A nanobody against Secreted in xylem 11, one substitution at a time

The starting design is a 119-residue nanobody modelled against Secreted in xylem 11, a protein from the fungus Fusarium oxysporum.

Starting design: QVQLQESGGGLVQAGGSLRLSCAASGYTSSINVTAWYRQAPGKEREFVAAIADTGETDYADSVKGRFTISRDNAKNTVYLQMNSLKPEDTAVYYCAAATFDGDTYSDYWGQGTQVTVSS

Target: MADVSVSIGLLGLAHAEDWDSCHCMRYPDTQTANWCATNFACGDMGPGYTIKPGGDCSRLNGKSISGPDFFNVCRKHDSGNREADSCCTRWVDGVVVQSDGCFK

Residues are numbered sequentially along each chain, not by an antibody scheme. The binder sits across a target helix bearing Trp35, Cys36, Asn39, Phe40, Cys42 and Gly43, with its own Val33, Ala35, Ala96 and Ala98 gathered around Phe40. Of its binding loops, CDR1 meets that helix, CDR2 forms salt bridges with target Arg26, and CDR3 reaches a target strand at Thr50 and Ile51. The framework leans on target His77, Asp78 and Ser79.

All structures and binding changes here are computed predictions, not measurements.

1. The first mutant is A98V, in CDR3, where the binder's alanine rests against target Phe40. The substitution leaves the predicted hold on the target looser than in the starting design. No reliable pose emerges, so it is only an inference that a branched side chain crowds the ring. Ala98 stays.

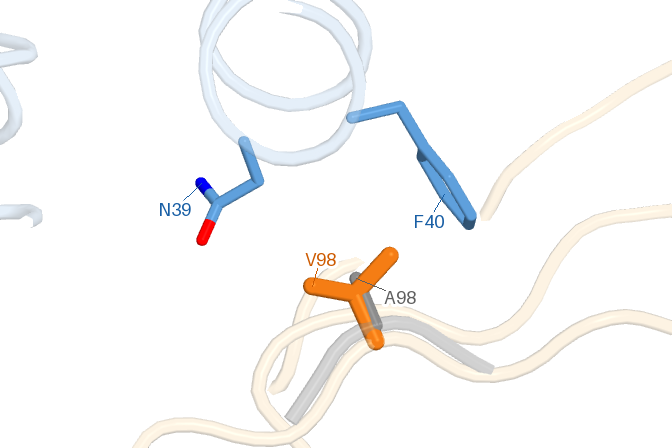
A98V is laid onto the earlier design's pose beside target Asn39 and Phe40, with the old side chain gray, the new one orange and target residues blue. Dashes in these pictures mark polar contacts in a single prediction; a bond that most other predictions lack is treated as absent in the text.

2. F100E replaces a CDR3 phenylalanine that lies against target Cys42, Thr50 and Ile51. Computationally, this mutant binds unfavorably compared with the starting design. Its placement is uncertain, but a charged carboxylate is plausibly a poor substitute for a ring on this largely nonpolar patch. The binder keeps Phe100.

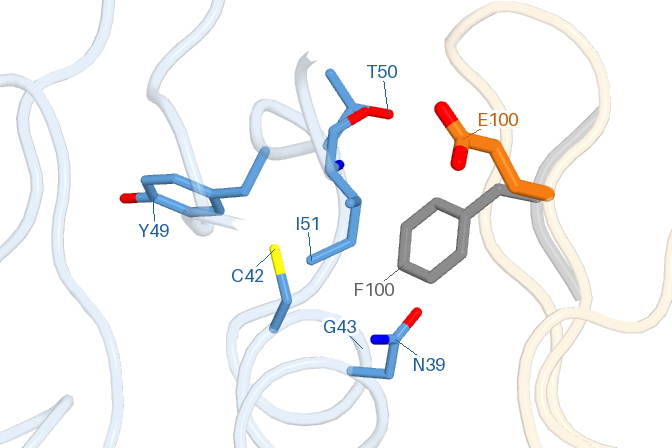
F100E is laid onto the earlier pose near target Cys42, Tyr49, Thr50 and Ile51.

3. A50W puts tryptophan in CDR2, in place of an alanine touching target Cys36. Per the model, it probably impairs recognition of the target relative to the starting design. The mutant has no dependable pose; a space that suits a methyl group may be too small for an indole. Ala50 remains in the binder.

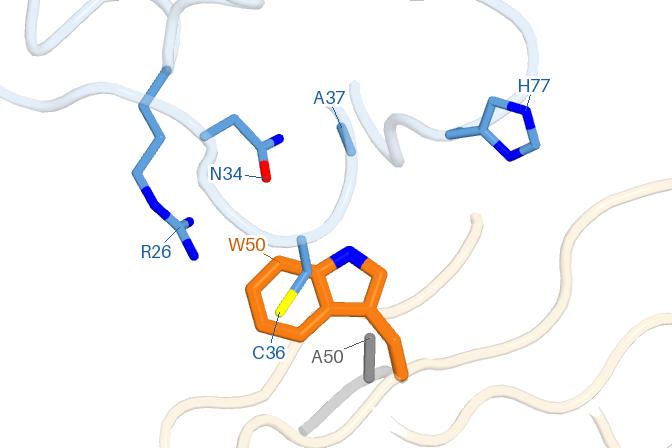
A50W is shown with target Arg26, Asn34, Cys36 and His77.

4. A98I returns to the CDR3 alanine beside target Phe40. The predicted hold is looser than that of the starting design, and the substitution is dropped. New contacts cannot be assigned, but valine and isoleucine both losing suggests that room matters more here than added hydrophobic surface.

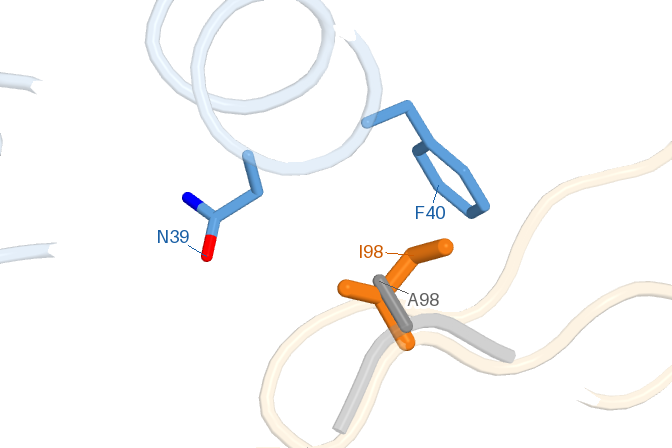
A98I is overlaid on the earlier pose next to target Asn39 and Phe40.

5. N32D changes the CDR1 asparagine that hydrogen-bonds to target Asn39. Computed binding compares unfavorably with the starting design, so Asn32 stays. No trustworthy pose is available. Aspartate has nearly the same shape but adds a charge and cannot donate a side-chain hydrogen bond, and either difference might matter.

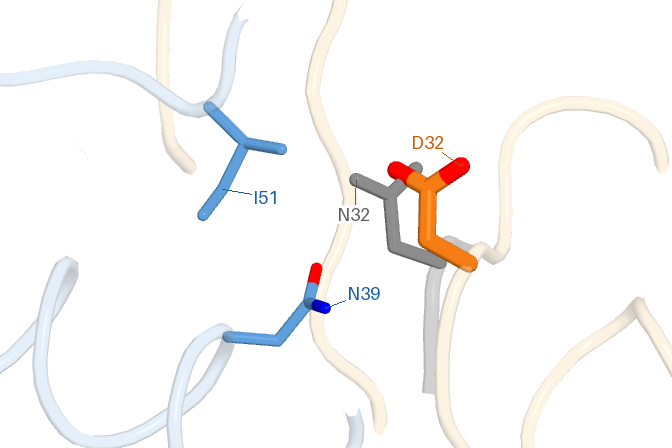
N32D appears with target Asn39 and Ile51.

6. G102A adds a methyl group to a CDR3 glycine that only grazes target Thr50. Per the model, it probably enhances recognition, and this mutant becomes the best design so far. Ala102 makes no lasting target contact, but binder Phe100 now meets target Asn39, and binder Asp103 hydrogen-bonds to Thr50. Alanine allows fewer backbone conformations than glycine, so it may help by steadying the loop.

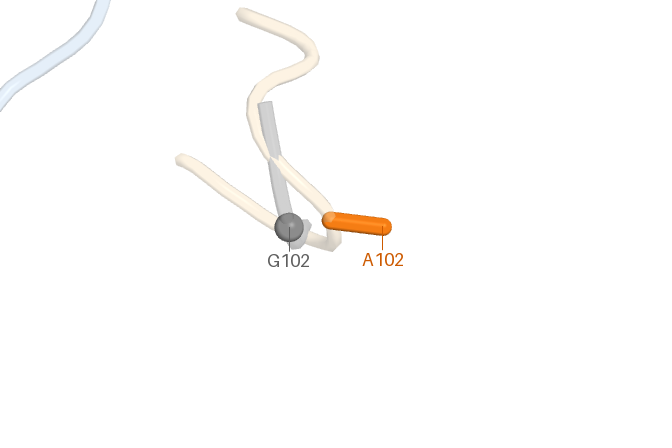
G102A is shown with no target residue close enough to draw.

7. Y105A trims a CDR3 tyrosine lying against target Gly43. It leaves the predicted hold tighter than in the best design so far, and is carried forward. Ala105 touches target Cys42, and its backbone hydrogen-bonds to that of target Tyr49. The pose shifts: the binder gains contacts with target Trp35 and Cys36 while giving up some with His77 and Asn34. Removing the ring probably lets the loop approach the target strand.

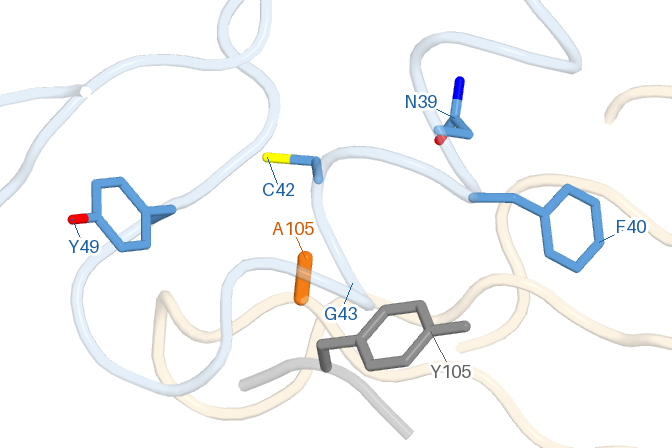
Y105A is shown among target Asn39, Cys42, Gly43 and Tyr49.

8. D107K reverses the charge of a CDR3 aspartate that touches target Phe40 and Gly43 and sits near the similarly charged Asp44. Computationally, the mutant binds far less favorably than the best design so far, and is discarded. Lys107 does form a salt bridge with Asp44, but it loses Gly43. Elsewhere, contacts with target His77 and Asn34 return while some with Trp35 and Cys36 disappear. The long side chain may unsettle the fit by more than the salt bridge repays.

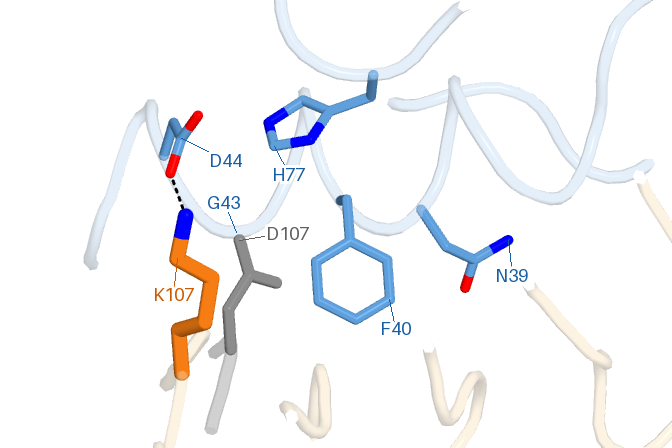
D107K appears beside target Phe40, Gly43, Asp44 and His77.

9. T57S removes a methyl group from a CDR2 threonine that just brushes target Trp35. Per the model, it probably impairs recognition severely, so Thr57 stays. No reliable pose results, and so faint a contact does not explain the loss. Threonine's branched side chain might support the binder's own local structure.

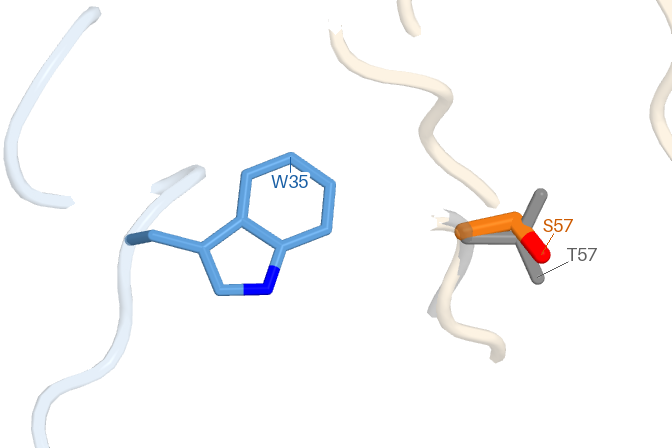
T57S is laid onto the earlier pose beside target Trp35.

10. A96K places lysine at the base of CDR3, where alanine contacts target Phe40. The predicted hold is far looser than in the best design so far, and Ala96 is retained. The mutant cannot be placed with confidence. A long, charged side chain probably fits badly in the nonpolar cluster around Phe40.

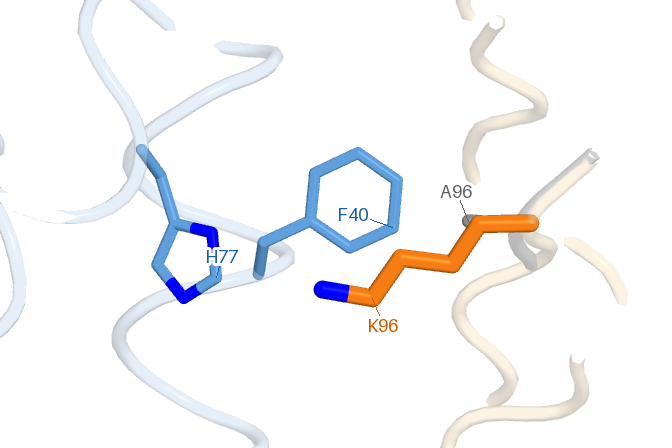
A96K is shown with target Phe40 and His77.

11. D107N swaps acid for amide at the binder aspartate that touches target Phe40 and Gly43, close to Asp44. Computed binding compares favorably with the best design so far, and the substitution is kept. Asn107 preserves that packing and adds hydrogen bonds to Asp44 and the backbone of Phe40. The likely benefit is that a repulsion becomes a hydrogen bond with almost no change in size.

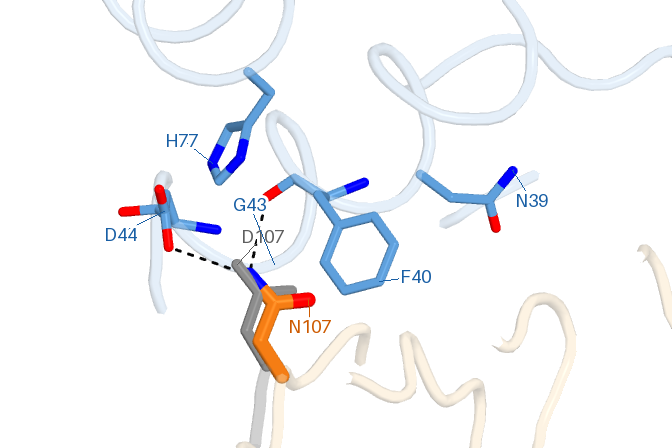
D107N appears with target Asn39, Phe40, Gly43 and Asp44.

12. D58I replaces a CDR2 aspartate that forms a salt bridge with target Arg26 and touches Trp35. Per the model, it probably impairs recognition, so Asp58 stays. Isoleucine still reaches Trp35 but cannot pair with the arginine, which likely accounts for the loss.

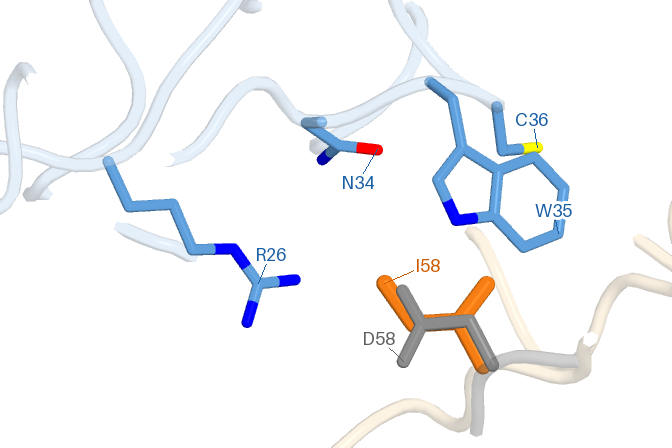
D58I is shown near target Arg26, Asn34, Trp35 and Cys36.

13. V33W enlarges a CDR1 valine that contacts target Trp35, Cys36, Asn39 and Phe40. The predicted hold tightens, making this the best design so far. Trp33 touches the same residues except Phe40. Binder Tyr37 regains its hydrogen bond to target His77, binder Phe47 meets target Ser79, and binder Asp101 makes a backbone hydrogen bond with target Thr50, while binder Ala50 and Ala52 leave Trp35. The broad indole may cover the helix better and adjust how the whole binder sits.

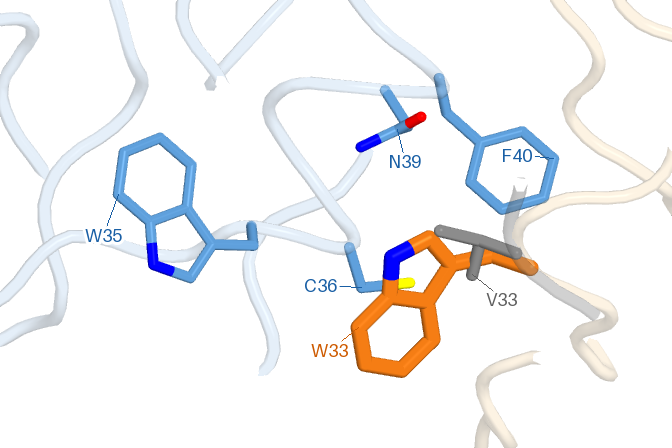
V33W is shown against target Trp35, Cys36, Asn39 and Phe40.

14. N107Y replaces the binder asparagine that hydrogen-bonds to target Asp44 and the Phe40 backbone. Computationally, the mutant binds far less favorably than the best design so far, so Asn107 stays. Tyr107 touches target Asn39, Phe40 and Gly43 and bonds to the Asn39 backbone, but the asparagine's hydrogen bonds are gone. Binder Asn32, Asp101 and Ala105 also lose interactions, suggesting that the ring displaces its neighbors.

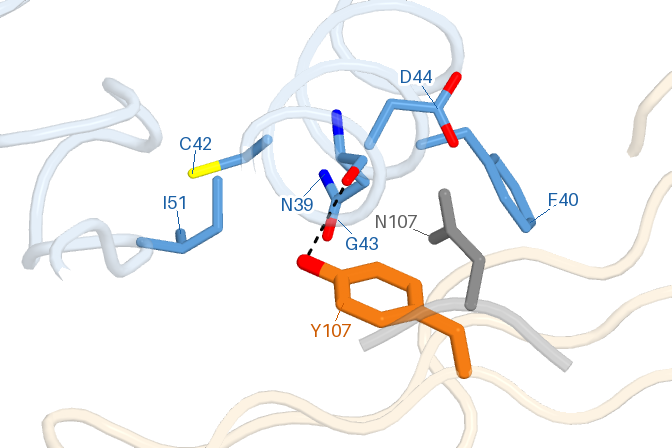
N107Y appears among target Asn39, Phe40, Gly43 and Asp44.

15. Y59N changes a CDR2 tyrosine in marginal contact with target Ser79. Per the model, it probably leaves recognition intact. Asn59 likewise only skims Ser79, so the ring seems to contribute little to the interface. The substitution is not carried forward.

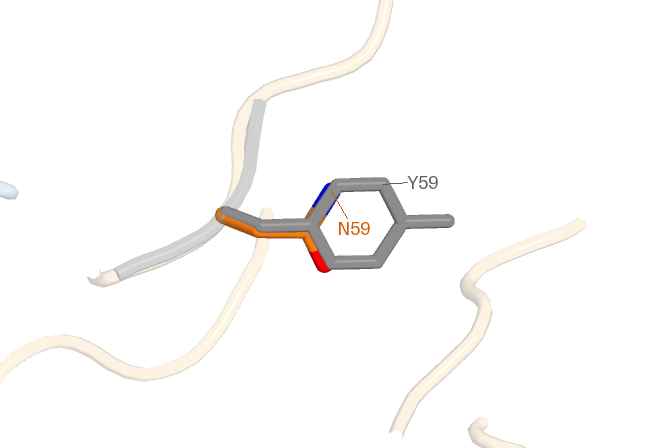
Y59N is shown with no target residue near enough to draw.

16. F100Y adds a hydroxyl to the CDR3 phenylalanine, which now rests on target Ile51. The predicted hold stays about as it is in the best design so far, which keeps Phe100. Tyrosine makes the same contact. Together with the earlier glutamate result, this suggests that the ring is the useful feature.

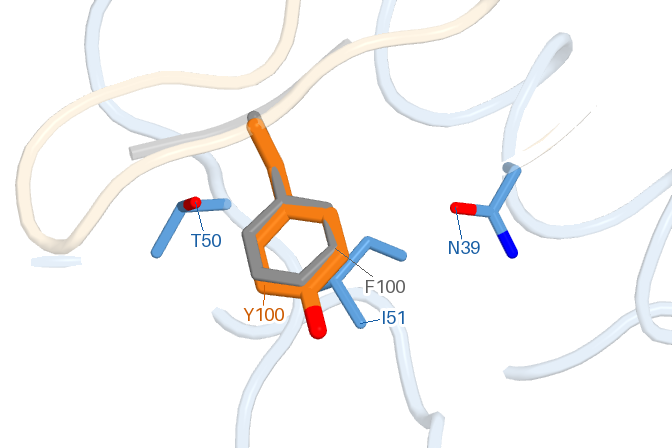
F100Y appears beside target Asn39, Thr50 and Ile51.

17. A105F replaces the binder alanine that touches target Cys42 and pairs backbone to backbone with Tyr49. Computed binding compares unfavorably with the best design so far, and Ala105 stays. Phe105 contacts target Asn39, Cys42, Gly43 and Ile51, and binder Trp33 reaches Phe40, but the Tyr49 bond is lost. So are binder Phe100's contact with Ile51 and binder Asp101's bond to Thr50. The ring probably props CDR3 away from the strand.

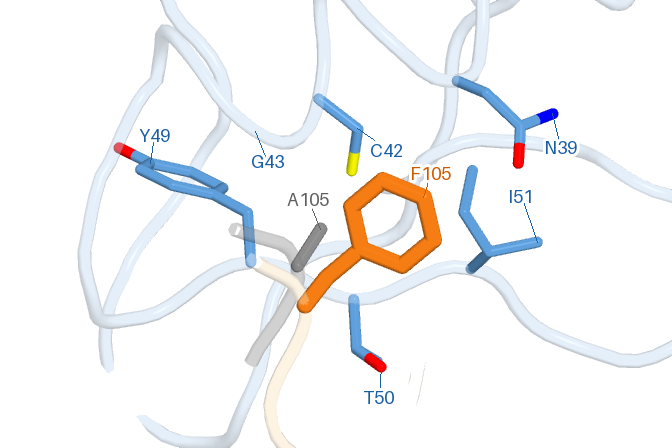
A105F is shown with target Asn39, Cys42, Tyr49 and Ile51.

18. Y59F removes the hydroxyl from the CDR2 tyrosine that grazes target Ser79. Per the model, recognition is probably unchanged, and the binder keeps Tyr59. Phe59 has no persistent target contact, again consistent with a position at the fringe of the interface.

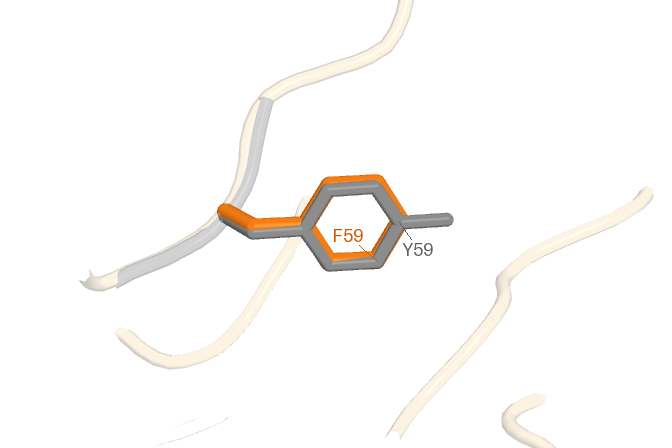
Y59F is shown without target residues, as none lies close enough.

19. A105Y restores the original tyrosine where the binder's alanine meets target Cys42 and Tyr49. It leaves the predicted hold looser than in the best design so far, and is dropped. Tyr105 hydrogen-bonds to target Asn39 and touches Cys42 and Ile51, and binder Trp33 again reaches Phe40. However, the same strand interactions vanish as with phenylalanine, and binder Asn32 loses its bond to Asn39. A ring here appears to cost more than it adds.

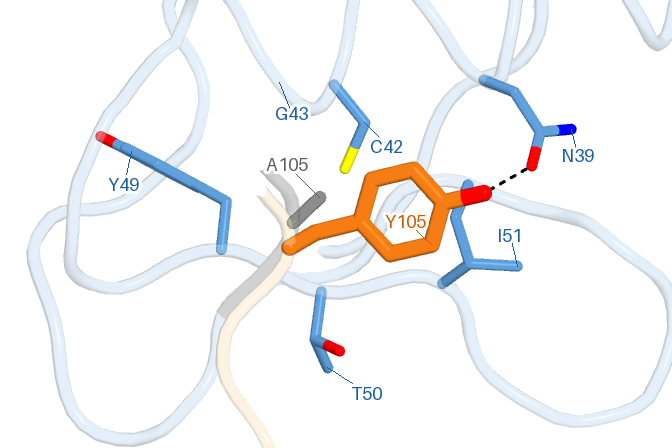
A105Y appears with target Asn39, Cys42, Tyr49 and Ile51.

The best design overall is mutant 13, which carries V33W, G102A, Y105A and D107N. It is predicted to bind far better than the starting design, with a confidently modelled interface.

Final design: QVQLQESGGGLVQAGGSLRLSCAASGYTSSINWTAWYRQAPGKEREFVAAIADTGETDYADSVKGRFTISRDNAKNTVYLQMNSLKPEDTAVYYCAAATFDADTASNYWGQGTQVTVSS

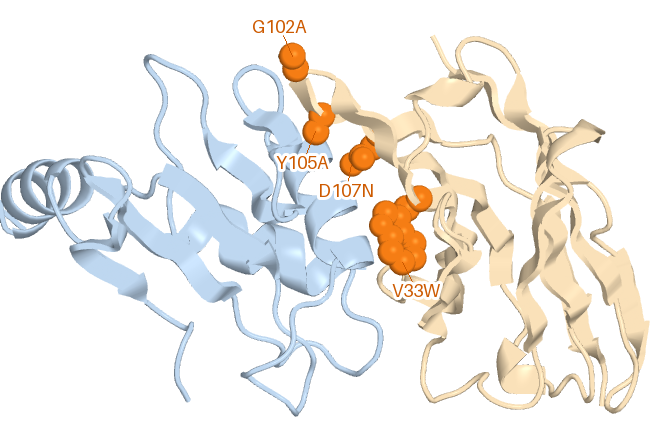
The final complex shows the target in pale blue and the binder in pale orange, with side chains that differ from the start as orange spheres.

What the predictions favor for this target is a close fit over the helix from Trp35 to Asp44, with CDR3 lying along the strand from Tyr49 to Ile51. Around target Phe40, they prefer small side chains at binder positions 96 and 98, as they do at binder position 50 beside target Cys36. Binder position 33, by contrast, benefits from a large aromatic. Along the strand, they favor a ring at binder position 100 and alanine at 102 and 105, with binder Asp101, Thr104 and Ala105 making backbone hydrogen bonds.

The favored polar pairings are binder Asn32 with target Asn39, binder Asp58 with target Arg26, and the compact, neutral binder Asn107 with target Asp44. In the binder, Thr57 is worth keeping although its contacts do not show why, while position 59 tolerates both substitutions tried. The changes to avoid, by these predictions, are added bulk at binder positions 50, 96, 98, 105 and 107, negative charge at 32, 100 and 107, and loss of the acid at 58.